The target is a ParB/Sulfiredoxin domain-containing protein from an Anaerolineae bacterium. Its binding site is a largely helical surface where aromatic and aliphatic side chains lie among charged and polar ones.

Target sequence: MINYLLAREMAGQSGLVEPRTQLELVAAAHNLFNQALFRGKWTRLKGWVSRRSPHLLNLKDVSAKRVIASRHSVGTRVVEINKIQGSSGRVNDFDINFNPVQEHTEHRWQNIAKAYLTGITLPPVKLIEIDDTYFVEDGHHRVSVAKALGQLDIDAEVTVWDYLKPSQPSALQPVCSQCCSSLLKGQLCCS

The starting binder, a 63-residue minibinder with three helices: DDEDELRELAREITEFIRRRLRRNGYSDEDIDIYIKIFEIMVMAAYNGGDSEEAFEALIRLLA

The two are predicted to dock like this:
């Protein structure tokens, strides 16, 4: 439903909801890609100028900072696209907003765009969740196209990675005459 | 060199604009005008100014 309404709005500007001819469909997908690619290239340049990173978070870099205690699937969910800020492997193919930045992605990106524009249900993407942030494991082009079409969320199979959590913040350690750390087994609190 | 990377990015985008506008049938004279608009966009962003009108004009031409 959302893809259908958005595709009508983007493709037509006329407000009509019609099956598109094959030629019009190819042209619409091509135009969407060119616009998304320009946005991606502009985001890179603007990020350099404003000293803000235009790049997706790299899962390997983020996960290297902590010890991962567990990984578990939570099934299929609807995920806000704005929370998808990283990738497990394609950090150079898309910018922080999931715009394409490379022309060689054109064919696959356009094929996904045509699927969205014709209302074909695409399978859920695969995401890894860490601390309320999501990293794309599979489905980078689907995320990119969905965002270019103005979609706010996407269906995703989500795997949660849990870190070993740090203990009590150290700011409480110096005043521990009243804090409740009742146990000598590594807990120090006013207990 | 930081400014060398910015110039390379701007050149890459300029070549992209030229290729797409040529394909869309624009003359080299018109394309040069639109490249100047892009250059103004870059200067506006560099100086913290507003580049949204130029951006919207260019993105429509690339369709």
């Amino acid at each position: 439903m959302i893809n259908y309404l958005l595709a009508r709005e983007m493709a037509g500007q006329s407000g009509l909801v019609e099956p598109r001819t094959q030629l019009e469909l190819v042209a619409a997908a091509h135009n969407l890609f060119n616009q998304a690619l320009f946005r991606g290239k502009w985001t890179r340049l603007k990020g350099w100028v404003s000293r803000r990173s235009p790049h997706l978070l790299n899962l390997k870099d983020v996960s290297a900072k902590r010890v991962i205690a567990s990984r578990h699937s939570v099934g299929t969910r609807v995920v806000e696209i704005n929370k998808i800020q990283g990738s497990s492997g394609r950090v150079n193919d898309f910018d922080i907003n999931f715009n394409p930045v490379q022309e060689h992605t054109e064919h696959r990106w356009q094929n996904i765009a045509k699927a969205y524009l014709t209302g074909i249900t695409l399978p859920p993407v695969k995401l890894i969740e860490i601390d309320d942030t999501y990293f794309v494991e599979d489905g980078h082009h689907r995320v990119s196209v969905a965002k270019a079409l103005g979609q706010l969320d996407i269906d995703a199979e989500v795997t949660v990675w849990d870190y070993l959590k740090p203990s009590q913040p150290s700011a409480l350690q110096p005043v521990c005459s009243q804090c409740c750390s009742s146990l000598l087994k590594g807990q120090l609190c006013c207990s | 060199d930081d400014e060398d990377e910015l110039r390379e990015l701007a050149r890459e985008i300029t070549e992209f604009i030229r290729r797409r506008l040529r394909r869309n049938g624009y003359s080299d004279e018109d394309i040069d005008i639109y490249i100047k608009i892009f250059e103004i966009m870059v200067m506006a962003a560099y100086n913290g100014g507003d580049s949204e009108e130029a951006f919207e004009a260019l993105i429509r031409l690339l369709a």

All structures here are computed, and every verdict on binding is a prediction from the modelled interface, not a measurement. Each mutant is made from and compared with the template, the best design so far. Mutations always refer to the binder, and both chains happen to have a Phe38.

Problem. Predict the direction in which F38R shifts affinity for the target.

Solution. Downward; predicted affinity drops sharply. The binder's Phe38, in helix 2, rests against target Trp42, whereas the arginine mutant has no reliable docked position. Placing a charge in this nonpolar contact is probably costly.

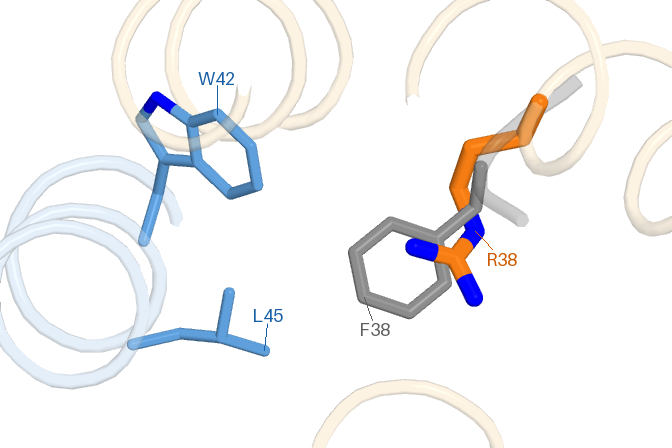
F38R on the template's pose near target Trp42 and Leu45, with the old side chain gray, the new one orange and target residues blue. Only one of the repeated predictions is pictured each time, with dashes for its possible hydrogen bonds; the description keeps to bonds found in a majority of the models.

Problem. What does M41Y do to binding in the model?

Solution. It weakens predicted binding. The binder's Met41, in helix 2, also touches target Trp42, and with tyrosine the docking becomes uncertain. A rigid ring may not fit where a flexible chain does.

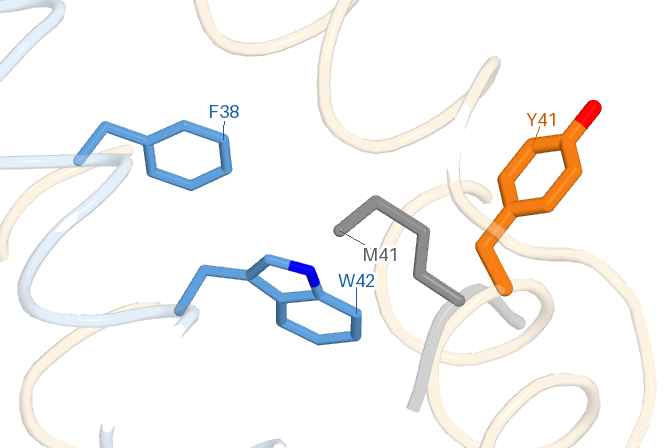
M41Y on the template's pose near target Phe38 and Trp42.

Problem. Is predicted binding preserved, improved, or reduced following I59R?

Solution. Greatly reduced. The binder's Ile59, in helix 3, nestles against target Gln35, Phe38 and Arg39; the mutant finds no convincing placement. Arginine likely gives up compact packing while bringing a positive charge near target Arg39.

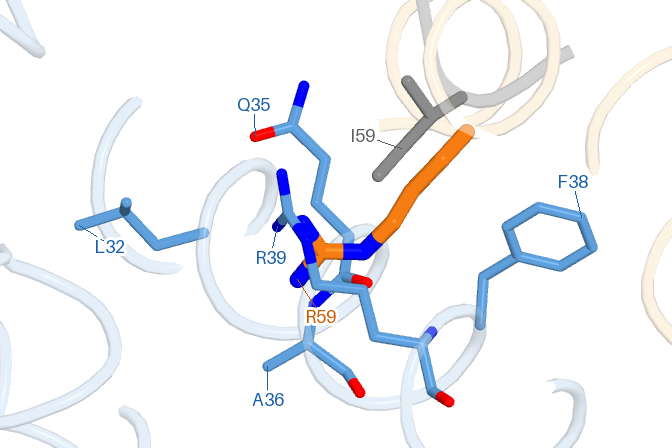
I59R on the template's pose near target Gln35, Phe38 and Arg39.

Problem. Does I13Q/F16L compromise modelled recognition of the target?

Solution. Yes, predicted recognition suffers severely. In binder helix 1, Ile13 meets target Phe38, Lys41 and Leu45, while Phe16 meets target Leu37, Phe38 and Lys41. The mutant does not dock dependably. Added polarity and a lost ring could each spoil this hydrophobic cover, but their effects cannot be separated.

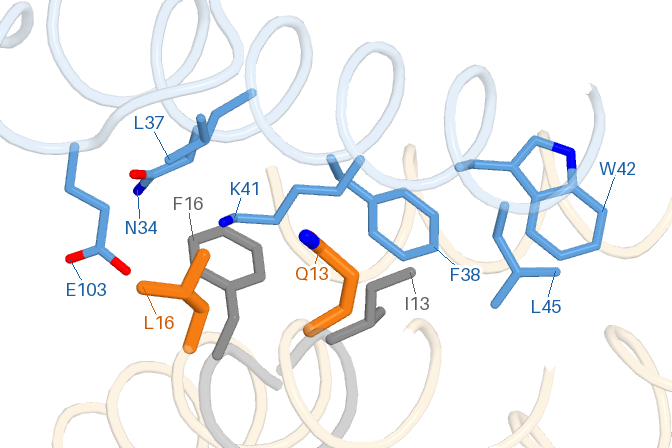
I13Q/F16L on the template's pose near target Leu37, Phe38, Lys41 and Leu45.

Problem. Predict the direction in which L6V shifts affinity.

Solution. Upward; affinity likely rises. Valine in helix 1 keeps leucine's contacts with target Leu45, Trp48 and Val49, and the backbone of binder Ile59 gains a hydrogen bond to target Gln35. The shorter side chain may let the binder seat slightly differently. This mutant becomes the template.

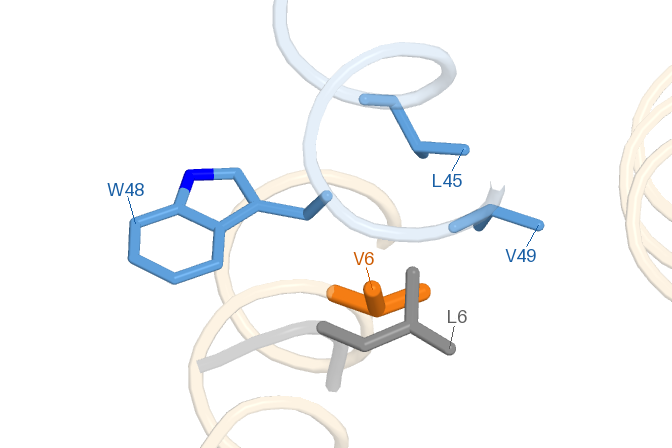
L6V beside target Leu45, Trp48 and Val49.

Problem. What is F38W expected to do to binding?

Solution. It weakens predicted binding greatly. The binder's Phe38 contacts target Trp42, but tryptophan leaves the complex poorly defined. Since arginine also fares badly, the position seems to need phenylalanine's size and shape as well as its nonpolar character.

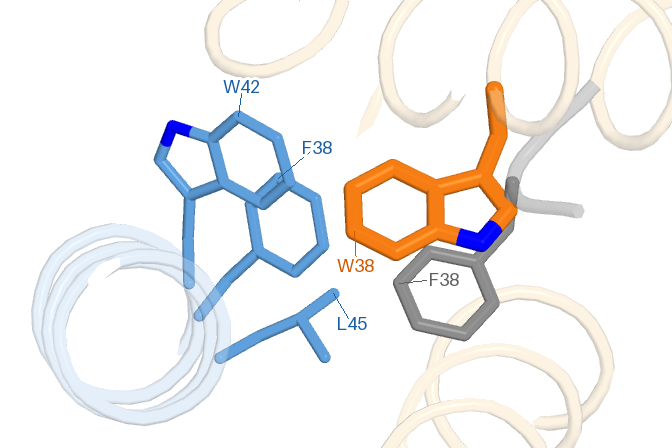
F38W near target Phe38, Trp42 and Leu45.

Problem. Is modelled binding preserved, improved, or reduced following A63S?

Solution. Much reduced, in the prediction. The binder's Ala63, at its C-terminus, only grazes target Asn31 and Gln35, yet the serine mutant has no trustworthy pose. These faint contacts do not explain so large an effect.

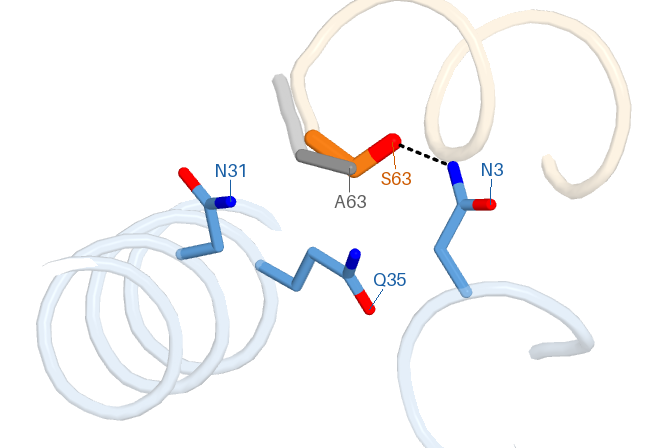
A63S near target Asn31 and Gln35.

Problem. Is A45F predicted to compromise recognition?

Solution. Yes, modelled recognition is badly compromised. The binder's Ala45, in helix 2, lightly brushes target Trp42 and Val49. With phenylalanine no clear binding mode emerges, suggesting that there is too little room for a ring.

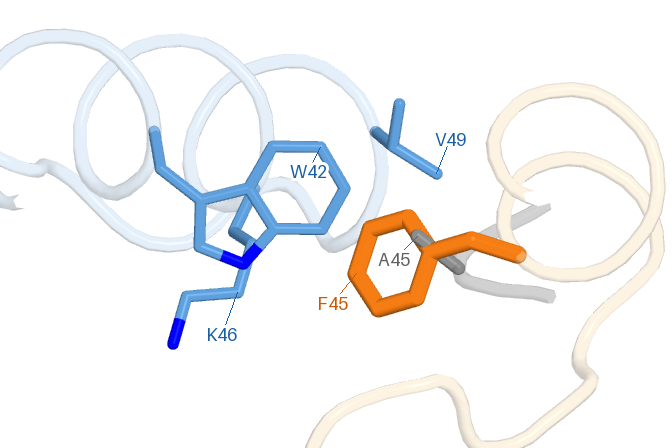
A45F near target Trp42, Lys46 and Val49.

Problem. Predict the direction in which E5K/I59V shifts affinity.

Solution. Upward; affinity is expected to rise. Binder Lys5, in helix 1, lies against target Trp48 as glutamate does. Binder Val59 retains isoleucine's packing with target Gln35, Phe38 and Arg39 and the backbone hydrogen bond to Gln35. Binder Glu56 gains a salt bridge to target Arg39. Lysine may suit the aromatic face, or valine may allow a closer approach; neither is tested alone. Both enter the template.

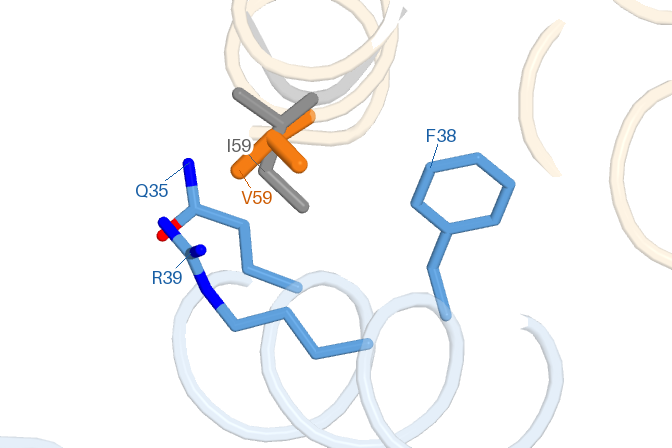
I59V beside target Gln35, Phe38 and Arg39.

Problem. What does E12K/L62M do to computed binding?

Solution. It markedly weakens predicted binding. Binder Glu12, in helix 1, pairs with target Lys41, and binder Leu62, in helix 3, leans on target Phe38. The mutant's placement is unresolved. Charge reversal plausibly turns attraction into repulsion, though methionine's different shape may contribute.

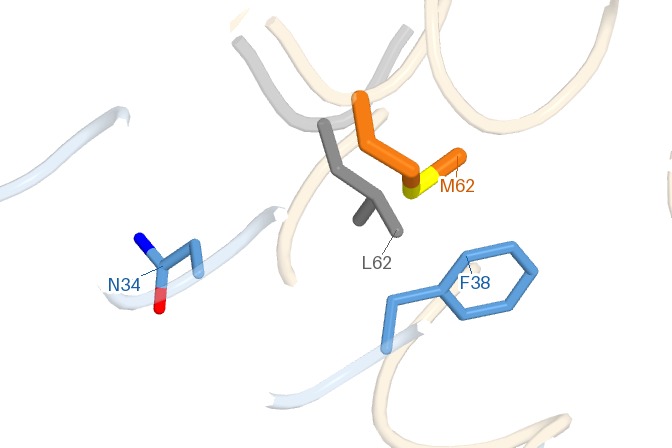
L62M near target Asn34 and Phe38.

Problem. Is predicted binding preserved, improved, or reduced following A45Q/E56Y?

Solution. Strongly reduced. Binder Ala45 skims target Trp42 and Val49, while binder Glu56, in helix 3, forms the salt bridge to target Arg39. The mutant cannot be placed with confidence. Glutamine may crowd the interface, as phenylalanine seems to, and tyrosine removes a complementary charge; either could be responsible.

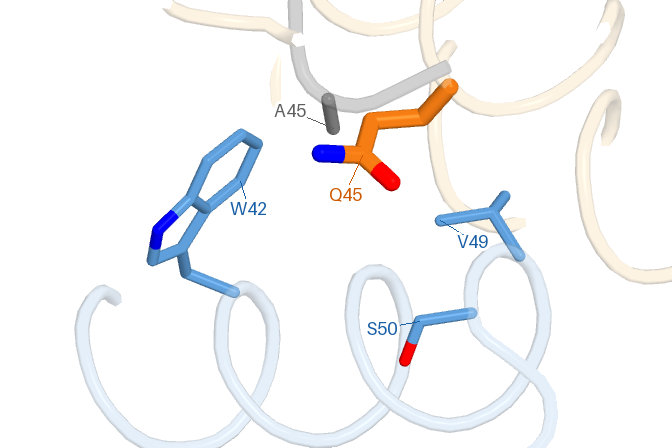
A45Q near target Trp42, Val49 and Ser50.

Problem. Does A63V compromise recognition in the model?

Solution. Yes, predicted recognition falls steeply. The binder shifts, and its residue 63 leaves target Asn31 and Gln35 for target Met1. Binder Ile13 picks up target Trp42, and binder Tyr46 picks up target Arg51. However, the salt bridges from binder Asp2 and Arg19 to target Arg51 and Glu103 disappear, as does binder Val6's contact with target Val49. Why valine prompts the shift is unclear.

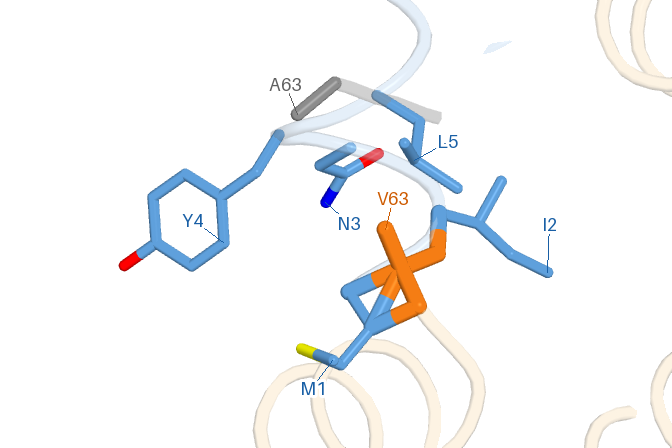
A63V near target Met1, Ile2 and Asn3, with the old binder laid onto the new pose.

Problem. Predict the direction in which K5R/Y46W shifts affinity.

Solution. Downward; affinity likely drops. Binder residue 5 still touches target Trp48, and binder residue 46, in helix 2, still touches target Val49. Binder Phe38 and Ala45 even gain packing with target Phe38 and Trp42, respectively. The contacts do not account for the decline, and neither enlargement can be singled out.

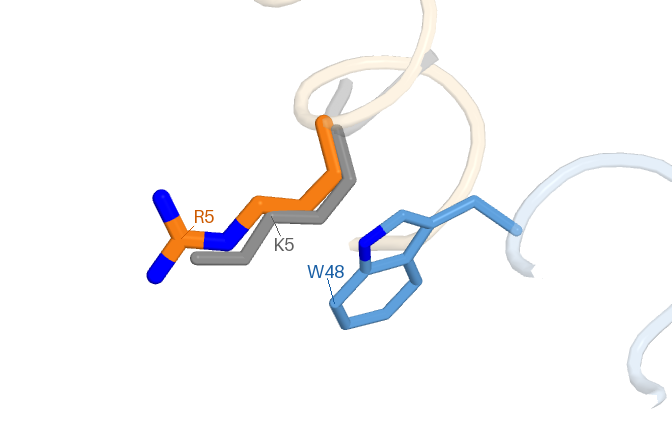
K5R beside target Trp48.

Problem. What is R19L predicted to do to binding?

Solution. Nothing notable; modelled binding holds steady. Binder Arg19, in helix 1, forms a salt bridge with target Glu103, whereas leucine makes no lasting contact. Binder Arg20 also loses its bridge to target Glu106, while binder Phe16 gains contact with target Lys41. These ion pairs apparently add little. The template keeps Arg19.

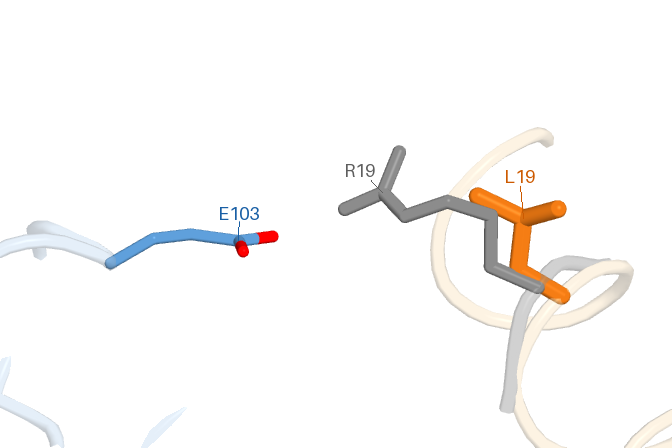
R19L near target Glu103.

Problem. Is modelled binding preserved, improved, or reduced following R20V?

Solution. Improved, in the prediction. Valine in helix 1 gives up arginine's hydrogen bond to target Asn34 and salt bridge to target Glu106, but still packs against Asn34. Binder Phe38 and Ala45 gain contact with target Leu45 and Val49, respectively, while binder Asp2 and Val42 lose target Trp48 and Leu45. A compact side chain may permit better seating overall. R20V joins the template.

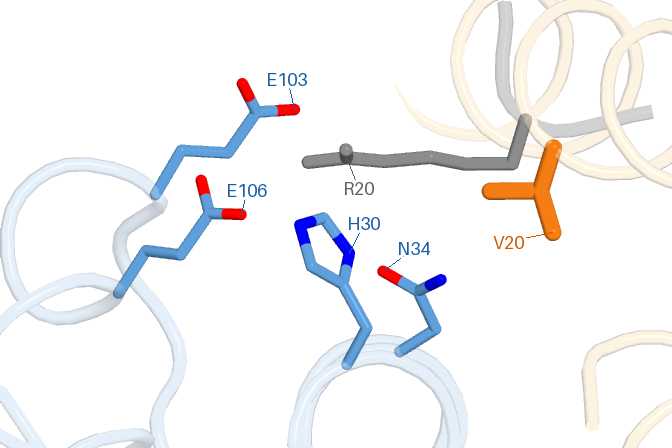
R20V near target His30, Asn34, Glu103 and Glu106.

Problem. Is K5W/A63T expected to compromise recognition?

Solution. Yes, predicted recognition declines. Binder Trp5 keeps lysine's contact with target Trp48, and binder Thr63 packs against target Asn31 and Gln35, which alanine hardly reaches. Binder Asp2 and Val42 regain target Trp48 and Leu45, but binder Phe38 loses target Leu45. The added bulk may undo the template's seating, though either mutation could be the cause.

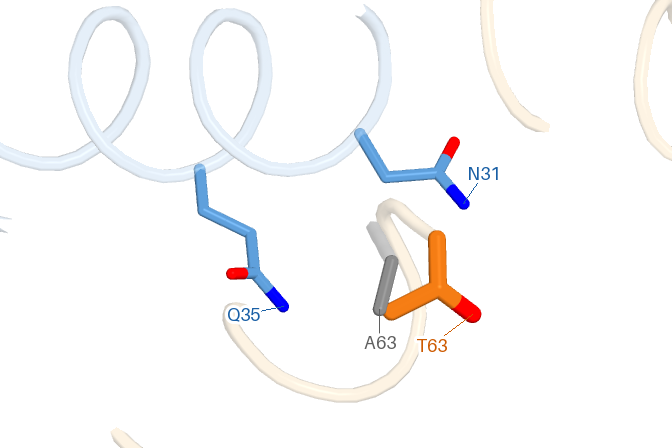
A63T beside target Asn31 and Gln35.

Problem. Predict the direction in which V59W/A63D shifts affinity.

Solution. Downward; affinity likely drops a long way. The binder moves: its residue 59 trades target Gln35, Phe38 and Arg39 for Asn3 and Trp42, and its Asp63 hydrogen-bonds to target Met1 and Asn3. Despite other new contacts, binder Val6 loses target Leu45 and Val49, and binder Ile13 loses target Phe38. Tryptophan may be too large for valine's niche, but position 63 is sensitive by itself.

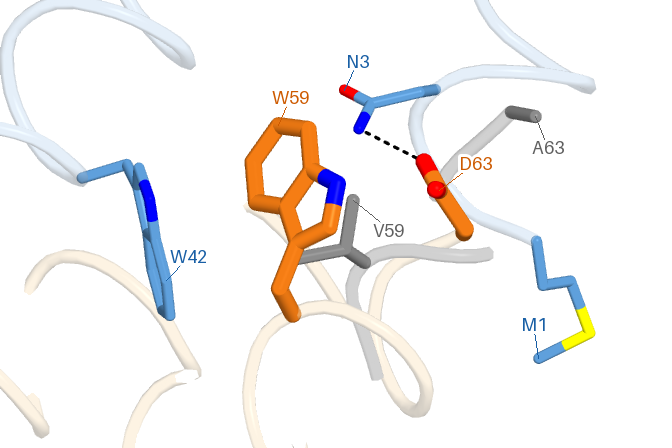
V59W/A63D near target Met1, Asn3 and Trp42, with the old binder laid onto the new pose.

Problem. What does F55L/E56V do to modelled binding?

Solution. It weakens predicted binding drastically. In binder helix 3, Phe55 spans target Phe38, Arg39 and Trp42, and Glu56 pairs with that same arginine. The mutant settles into no credible pose. Losing the broad ring, the negative charge or both probably loosens this helix's hold.

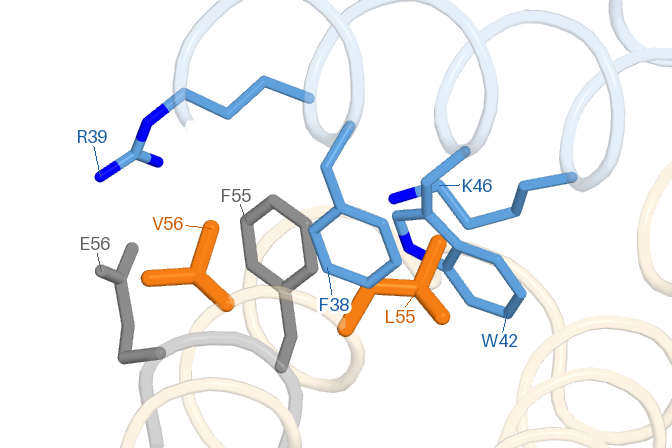
F55L/E56V on the template's pose near target Phe38, Arg39 and Trp42.

The best design overall is E5K/L6V/R20V/I59V. It is predicted to bind far better than the starting binder, and its interface is modelled with confidence.

Final sequence: DDEDKVRELAREITEFIRRVLRRNGYSDEDIDIYIKIFEIMVMAAYNGGDSEEAFEALVRLLA

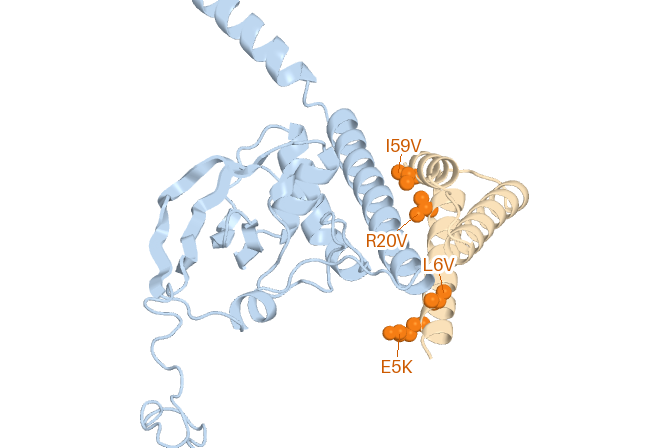
The final complex, with the target pale blue, the binder pale orange and side chains that differ from the start as orange spheres.

The predictions favor a close-fitting hydrophobic cover over target Phe38, Trp42, Leu45, Trp48 and Val49. On the binder, Ile13, Phe16, Ile17, Phe55, Leu58, Val59 and Leu62 surround target Phe38. The binder's Phe38, Met41 and Phe55 meet target Trp42, while its Val6 and Leu9 lie against target Leu45 and Trp48.

At binder positions 6 and 20, the models prefer compact valine, and they favor Val59 together with Lys5. Positions 45 and 63 are best left as alanine. Acidic Glu12 and Glu56, facing target Lys41 and Arg39, look worth keeping, although each is only changed alongside another residue. The salt bridges to target Glu103 and Glu106 appear dispensable.

The predictions argue against arginine at binder positions 38 and 59, and against larger aromatic side chains at 38, 41 and 45. For this target they favor fit over bulk, since a mutant can add contacts and still be expected to bind less well.